# Side-chain swaps in an antibody Fv against an MpsC domain protein

The target is a bacterial Na+-translocating membrane potential-generating system MpsC domain-containing protein.

Target sequence: MTKGQIEAKISEAVSKFEIEYMGRGPKQIKTIITEDIIVVRLIGFLSPTEKKLAQTKEGIELIKKVRATLFENAKDDLANLIKQVIDVDIAGIYSDVNTVNGEKVIVITLNENLEKKLSQ

Starting Fv, with heavy (HC) and light (LC) chains each numbered sequentially: VH: QVQLVQSGAEVKKPGASVKVSCKASGYIGIRAFIHWVRQAPGQGLEWMGYILLRTSITKYNEKFKGKATMTSDTSASTAYMELSSLRSDDTAVYYCARTDSEESLGMAYWGQGTTVTVSS VL: DIVMTQSPSTLSASVGDRVTITCKASQSIRDFLAWYQQKPGKAPKLLISDATTLQSGVPSRFSGSGSGTEFTLTISSLQPDDFATYFCQQYYSLPYTFGQGTKLEIK

A model of the two together, with the target as the first chain:
Amino acid sequence: MTKGQIEAKISEAVSKFEIEYMGRGPKQIKTIITEDIIVVRLIGFLSPTEKKLAQTKEGIELIKKVRATLFENAKDDLANLIKQVIDVDIAGIYSDVNTVNGEKVIVITLNENLEKKLSQ
Amino acid sequence: QVQLVQSGAEVKKPGASVKVSCKASGYIGIRAFIHWVRQAPGQGLEWMGYILLRTSITKYNEKFKGKATMTSDTSASTAYMELSSLRSDDTAVYYCARTDSEESLGMAYWGQGTTVTVSS
Amino acid sequence: DIVMTQSPSTLSASVGDRVTITCKASQSIRDFLAWYQQKPGKAPKLLISDATTLQSGVPSRFSGSGSGTEFTLTISSLQPDDFATYFCQQYYSLPYTFGQGTKLEIK
Repeated sequence: MTKGQIEAKISEAVSKFEIEYMGRGPKQIKTIITEDIIVVRLIGFLSPTEKKLAQTKEGIELIKKVRATLFENAKDDLANLIKQVIDVDIAGIYSDVNTVNGEKVIVITLNENLEKKLSQ
Repeated sequence: QVQLVQSGAEVKKPGASVKVSCKASGYIGIRAFIHWVRQAPGQGLEWMGYILLRTSITKYNEKFKGKATMTSDTSASTAYMELSSLRSDDTAVYYCARTDSEESLGMAYWGQGTTVTVSS
Repeated sequence: DIVMTQSPSTLSASVGDRVTITCKASQSIRDFLAWYQQKPGKAPKLLISDATTLQSGVPSRFSGSGSGTEFTLTISSLQPDDFATYFCQQYYSLPYTFGQGTKLEIK
């Protein structure tokens, strides 16, 4: 498989994870593999109700806390979905939500240089 | 369709405790909030707090900190509220109600209410 | 805490009347306001959320208006089923608070 094909499969896996475990999938998802890092950008992430909540400081704090807690509870399941697409070990998974623009980023660090492995 | 079914009426003596349950059936959402609202006889509605069913994240109205304890059992789709050190002025109907950050911040689903009577 | 004050406390009206209930917030709550109807011995029923959005299944004779500090619930042609107590509720800031209620009685 090409790098682009692997990136597309990772996007599909993350979208499935977001629907199943987080309750909402993004409107757009973009995945980049660079060196030993996978970066996934989720766009159009917030629901209409969450956009309304994000108009207040308390609502922003609530959105971030709820989503962080749900993510930590399901983090191992996300790792397992990604391992079905790639054959390198995952070193870490990180995420954050930007409540102003409704975007989420997920960063997956790897124990090997996946980009180089795919070019061979 | 979401339904909230609460435990039955309770009669208690001052100083006792009571634990009211609120079982959710139907689709309840990953980000569902269960609110507790009390109504003393002939009085209006008073918000006591909420719990997120899947994460146990809670917020209390400061008036009820130390009086009320909210918990959840995700596997049973049930929220609980325990009232401690009961006094006669704790006599009220206690409602659970649901909101969901995927739908609306208005409380669209209510339990039938649980009457707690505290008398000597 | 944000105090929600309803007026009037009691309202007498006849079937077919146009009825208006007012809710004032002690500070701006933007449009973070809901209206509920409650009949004796029953749980409250959501009528309107976000100041103006009619809940699915609620008759179109109910409408909400306002923003900031002043809000209005209107029933354009009162029906027998509409005699109840009405509450506003803000969800802008914790703790969430309800108005004291407006009892709508048959004249």

Every structure and binding outcome here is a computer prediction, and none has been measured.

## Step 1: HC Y50W

HC Y50, in CDR-H2, rests against target L62. Swapping it for tryptophan gives a far poorer predicted binder. The variant has no reliable placement on the target, so we can only infer that the larger ring is hard to accommodate.

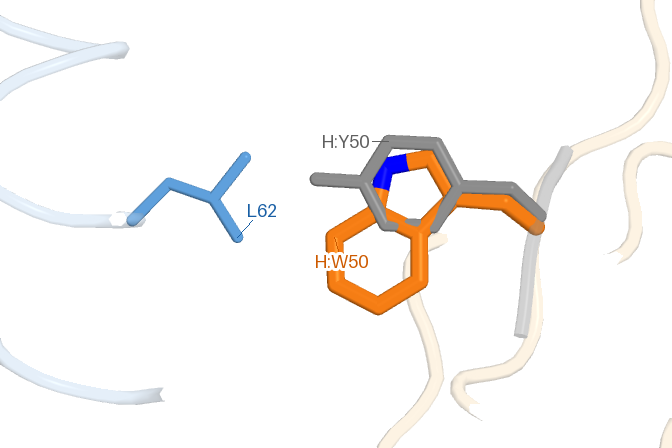
HC Y50W overlaid on the earlier pose beside target L62, with the old side chain gray, the new one orange and the target blue. Only one of the repeated predictions is pictured each time, with dashes for its possible hydrogen bonds; the text counts only contacts that most of the models share.

## Step 2: LC Y92F

LC Y92, in CDR-L3, leans on target T56, and this swap removes its hydroxyl. Predicted binding is essentially unchanged, so tyrosine stays. Phenylalanine still meets T56, suggesting that the ring supplies the contact.

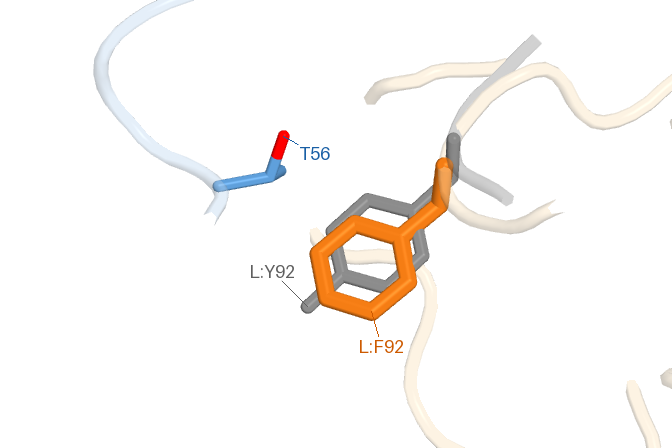
LC Y92F next to target T56.

## Step 3: LC L94R

LC L94 touches target E58 and hydrogen bonds to it through its own backbone. Arginine here is computed to be strongly unfavorable. One might expect a salt bridge, but no dependable pose emerges. A nearby opposite charge is apparently not enough, perhaps because the long side chain fits badly.

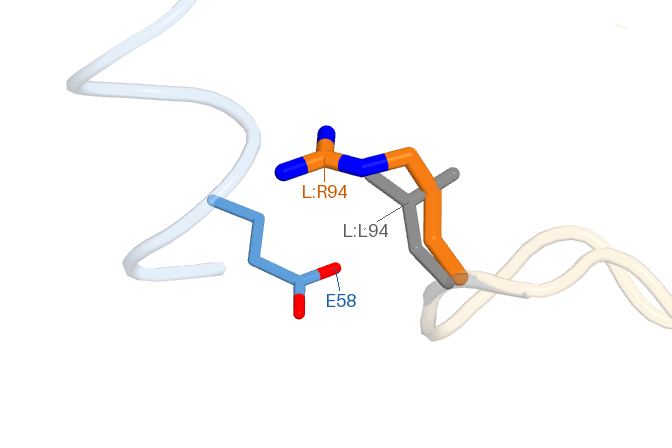
LC L94R superimposed on the earlier pose, with target E58.

## Step 4: HC I57H and HC S101Y

HC I57 lies against target K65 and V66, while the backbone of HC S101, in CDR-H3, bonds to target S47. With histidine and tyrosine in their places, the Fv is a poorer predicted binder. Its position is uncertain, and either lost hydrophobic contact at 57 or added bulk at 101 could be responsible.

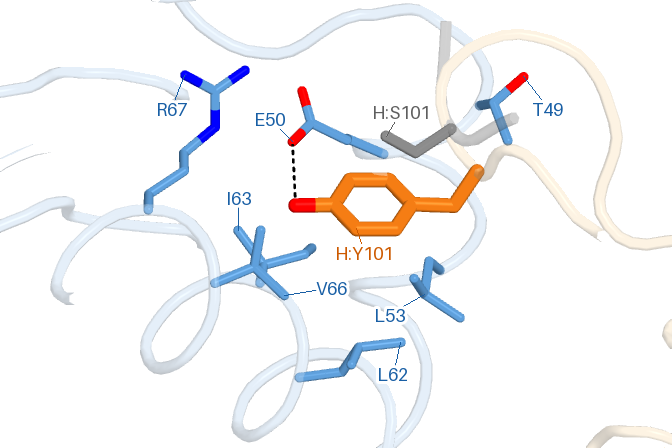
HC S101Y among target residues including T49, E50, L53 and V66.

## Step 5: LC D50P

LC D50, in CDR-L2, sits against target K52 and forms a salt bridge with it. The swap to proline is computed to be very unfavorable, and leaves no trustworthy pose. Proline removes the charge and constrains the backbone, and both could matter.

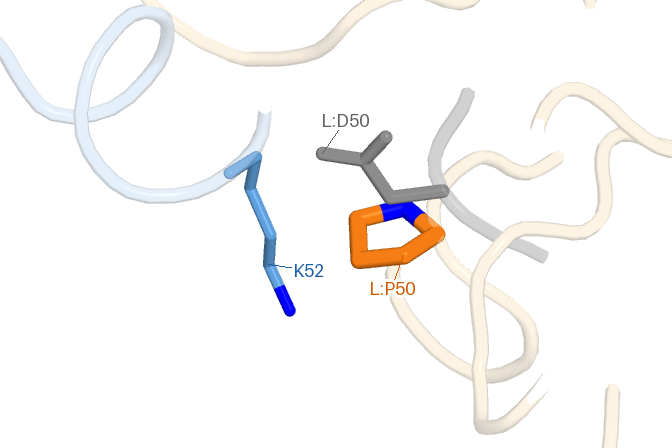
LC D50P beside target K52.

## Step 6: HC S101A

HC S101, with its backbone bond to target S47, now changes alone to alanine. The result is a poorer predicted binder that cannot be placed with confidence. Alanine could make the same backbone bond, so that contact does not explain the loss, though the site may prefer a small polar group.

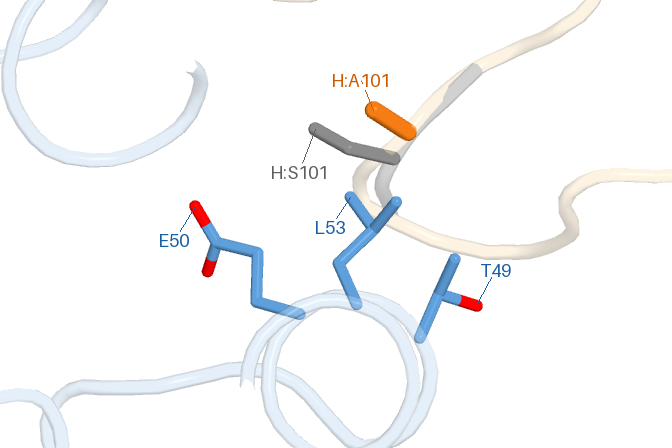
HC S101A laid over the earlier pose, near target T49, E50 and L53.

## Step 7: HC E102D and LC D31N

HC E102 forms a salt bridge with target R24 but lies near the like-charged E50, and LC D31 pairs with target K52. Shortening the first to aspartate and neutralizing the second to asparagine is computed to be about neutral. The starting design remains the running best.

HC D102 leaves R24 for a contact with target S47 and backbone bonds to T49, while LC N31 holds K52 by a hydrogen bond. HC Y50, L52 and S101 lose contacts, so gains and losses may cancel.

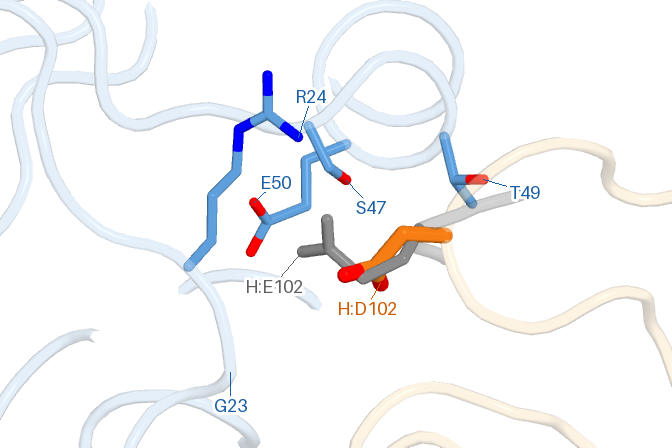
HC E102D with target R24, S47, T49 and E50.

## Step 8: LC F32Y

LC F32, in CDR-L1, lies against target K52 and T56. Adding a hydroxyl makes a better predicted binder, which becomes the running best.

The tyrosine stays on K52 and hydrogen bonds to its backbone, a plausible source of the gain. The interface also shifts elsewhere: HC E102 no longer sits close to target E50, which may ease repulsion.

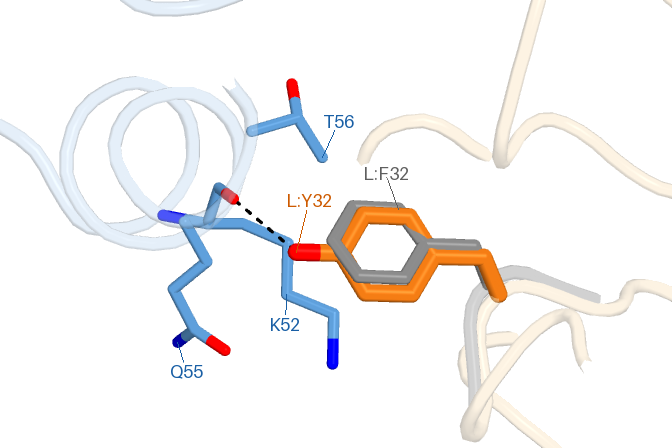
LC F32Y alongside target K52, Q55 and T56.

## Step 9: LC D31I and LC L94F

Isoleucine replaces LC D31, a salt-bridge partner of target K52, and phenylalanine replaces LC L94, which touches target E58. The pair is computed to be strongly unfavorable, with no convincing pose. Unlike asparagine, isoleucine offers K52 no polar side chain, but the larger residue at 94 could equally be the cause.

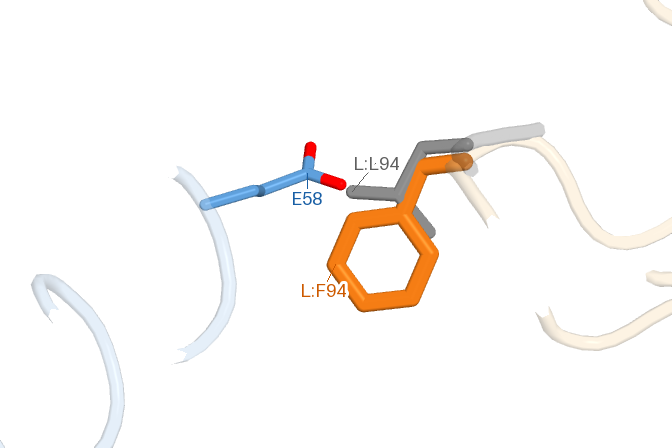
LC L94F overlaid on the earlier pose near target E58.

## Step 10: HC E102D and HC S104Y

In the running best, HC E102 shares a backbone-to-backbone hydrogen bond with target T49, which HC S104 only grazes. Swapping them for aspartate and tyrosine yields a much poorer predicted binder whose placement is unresolved. D102 was tolerated in step 7, so suspicion falls on the bulky tyrosine, although the background differs.

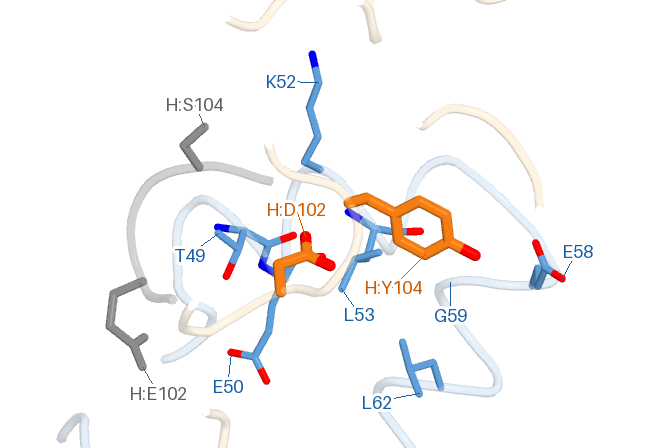
HC E102D and S104Y on the earlier pose, with target residues including T49, E50, K52 and L53.

## Step 11: HC R31D and HC S101D

HC R31, in CDR-H1, bonds to the backbone of target M22, forms a salt bridge with E50 and touches V66, but sits near the positive R67. The backbone of HC S101 now bonds to target T49. Changing both to aspartate is computed to be favorable, and both are carried forward.

HC D31 makes no steady contact, whereas D101 adds a backbone-to-backbone bond with T49. HC R54 also reaches the backbone of target Y21. Better loop seating or relief of repulsion from R67 may outweigh the arginine's lost contacts, but neither swap can be credited alone.

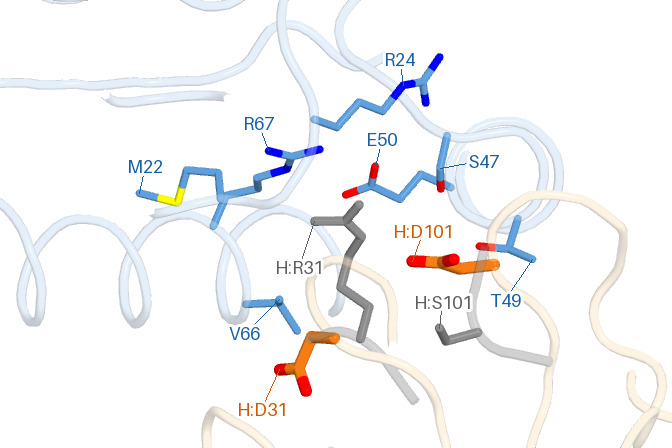
HC R31D and S101D with target residues including M22, T49, E50 and R67.

## Step 12: HC Y50W and HC L52Y

HC Y50 now just brushes target L62, and HC L52 is similarly loose against L62 and V66. Enlarging them to tryptophan and tyrosine gives a far poorer predicted binder.

Both rings make contact, W50 with target L62 and Y52 with V66 and L70. However, HC I30 loses target L70, HC F33 loses L53, and HC R54 loses its bond to Y21. The added bulk seems to displace its neighbors.

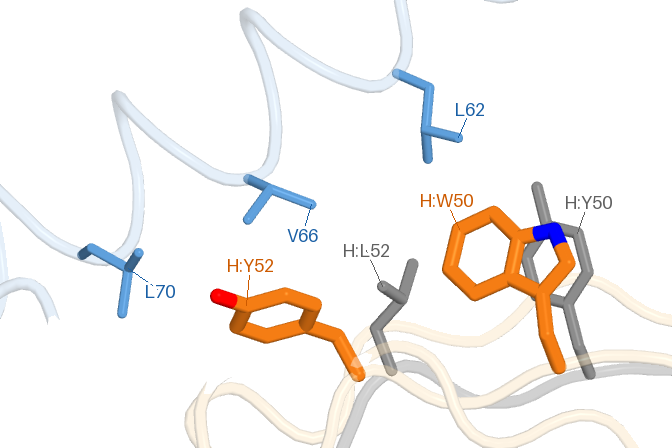
HC Y50W and L52Y facing target L62, V66 and L70.

## Step 13: LC Y32F

LC Y32 touches target K52 and T56, and hydrogen bonds to Q55 and the K52 backbone. Returning it to phenylalanine is computed to be favorable, giving a new running best.

The hydrogen bonds go, and the ring lies against K52, Q55 and T56. Since the opposite swap helped in step 8, neither residue is inherently superior. The intervening HC changes may have altered how the ring sits, though the contacts do not settle this.

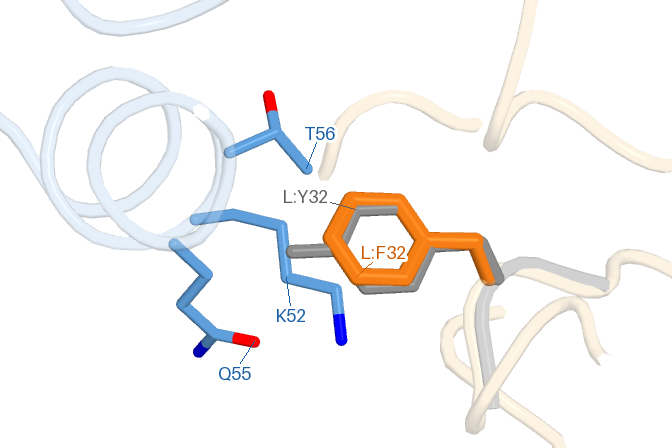
LC Y32F beside target K52, Q55 and T56.

## Step 14: HC D31L and HC Y50F

HC D31 hardly reaches target V66, and HC Y50 only skims L62. With leucine and phenylalanine there, the Fv is a better predicted binder, and both swaps are kept.

HC L31 nestles against target E50, L53 and V66, and HC F50 settles onto L62. Less polar side chains probably suit this largely hydrophobic helical surface, and phenylalanine avoids tryptophan's bulk. Their separate contributions are unknown.

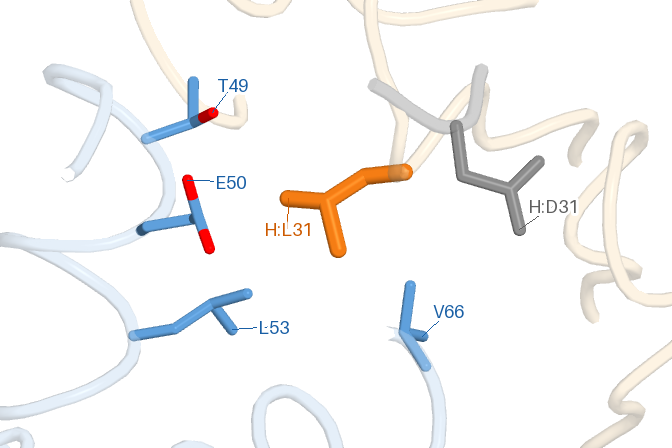
HC D31L among target T49, E50, L53 and V66.

## Step 15: HC L52W and LC D50S

HC L52, now touching target L62, becomes tryptophan, while LC D50, salt-bridged to target K52, becomes serine. The combination is computed to be strongly unfavorable.

The tryptophan meets target V66, HC L31 loses L53 and V66, and the serine scarcely reaches K52. Crowding and the missing salt bridge are both plausible causes.

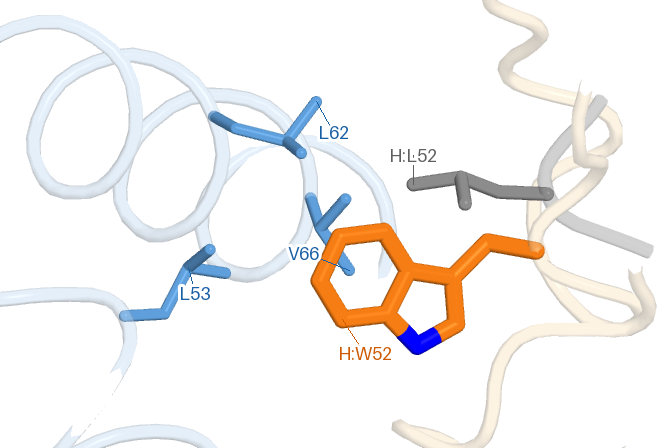
HC L52W near target L53, L62 and V66.

## The resulting design

The best design comes from step 14 and is a far better predicted binder than the start, with a confidently modelled interface. It carries HC R31L, Y50F and S101D, with the LC back at its original sequence.

Final sequence: VH: QVQLVQSGAEVKKPGASVKVSCKASGYIGILAFIHWVRQAPGQGLEWMGFILLRTSITKYNEKFKGKATMTSDTSASTAYMELSSLRSDDTAVYYCARTDDEESLGMAYWGQGTTVTVSS VL: DIVMTQSPSTLSASVGDRVTITCKASQSIRDFLAWYQQKPGKAPKLLISDATTLQSGVPSRFSGSGSGTEFTLTISSLQPDDFATYFCQQYYSLPYTFGQGTKLEIK

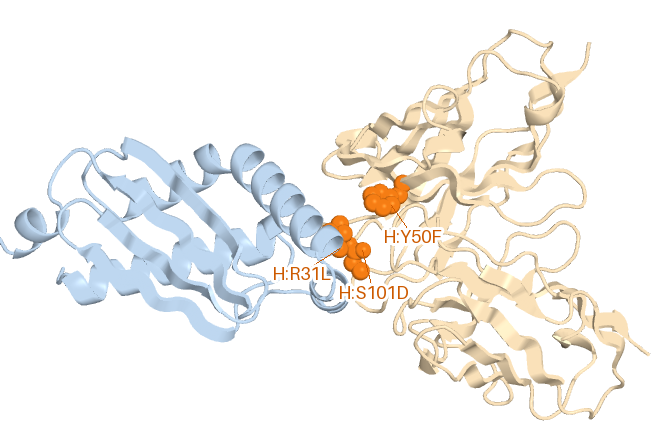
The final complex, with the target pale blue, the binder pale orange and side chains that differ from the start as orange spheres.

## What this target wants from a binder

The predictions favor moderately sized hydrophobic side chains against target L53, L62, V66 and L70. HC I30, L31, F33, F50, L52 and I57 supply them, helped by HC T55.

Around that patch they favor polar partners: LC D31 and D50 for target K52, HC E102 for R24, and HC R54 for the Y21 backbone. A small polar residue appears to suit HC 101, where the aspartate's backbone holds target T49. Aromatic rings at LC 32 and 92 cover target T56, with the hydroxyl dispensable at 92 and dependent on context at 32.

The predictions argue against tryptophan at HC 50, alanine at HC 101, arginine at LC 94 and proline at LC 50. Paired swaps also caution, less directly, against large rings at HC 52, 101 and 104 or LC 94, histidine at HC 57, isoleucine at LC 31 and serine at LC 50. Across these steps, matching the polarity of the surface is computed to serve better than adding bulk.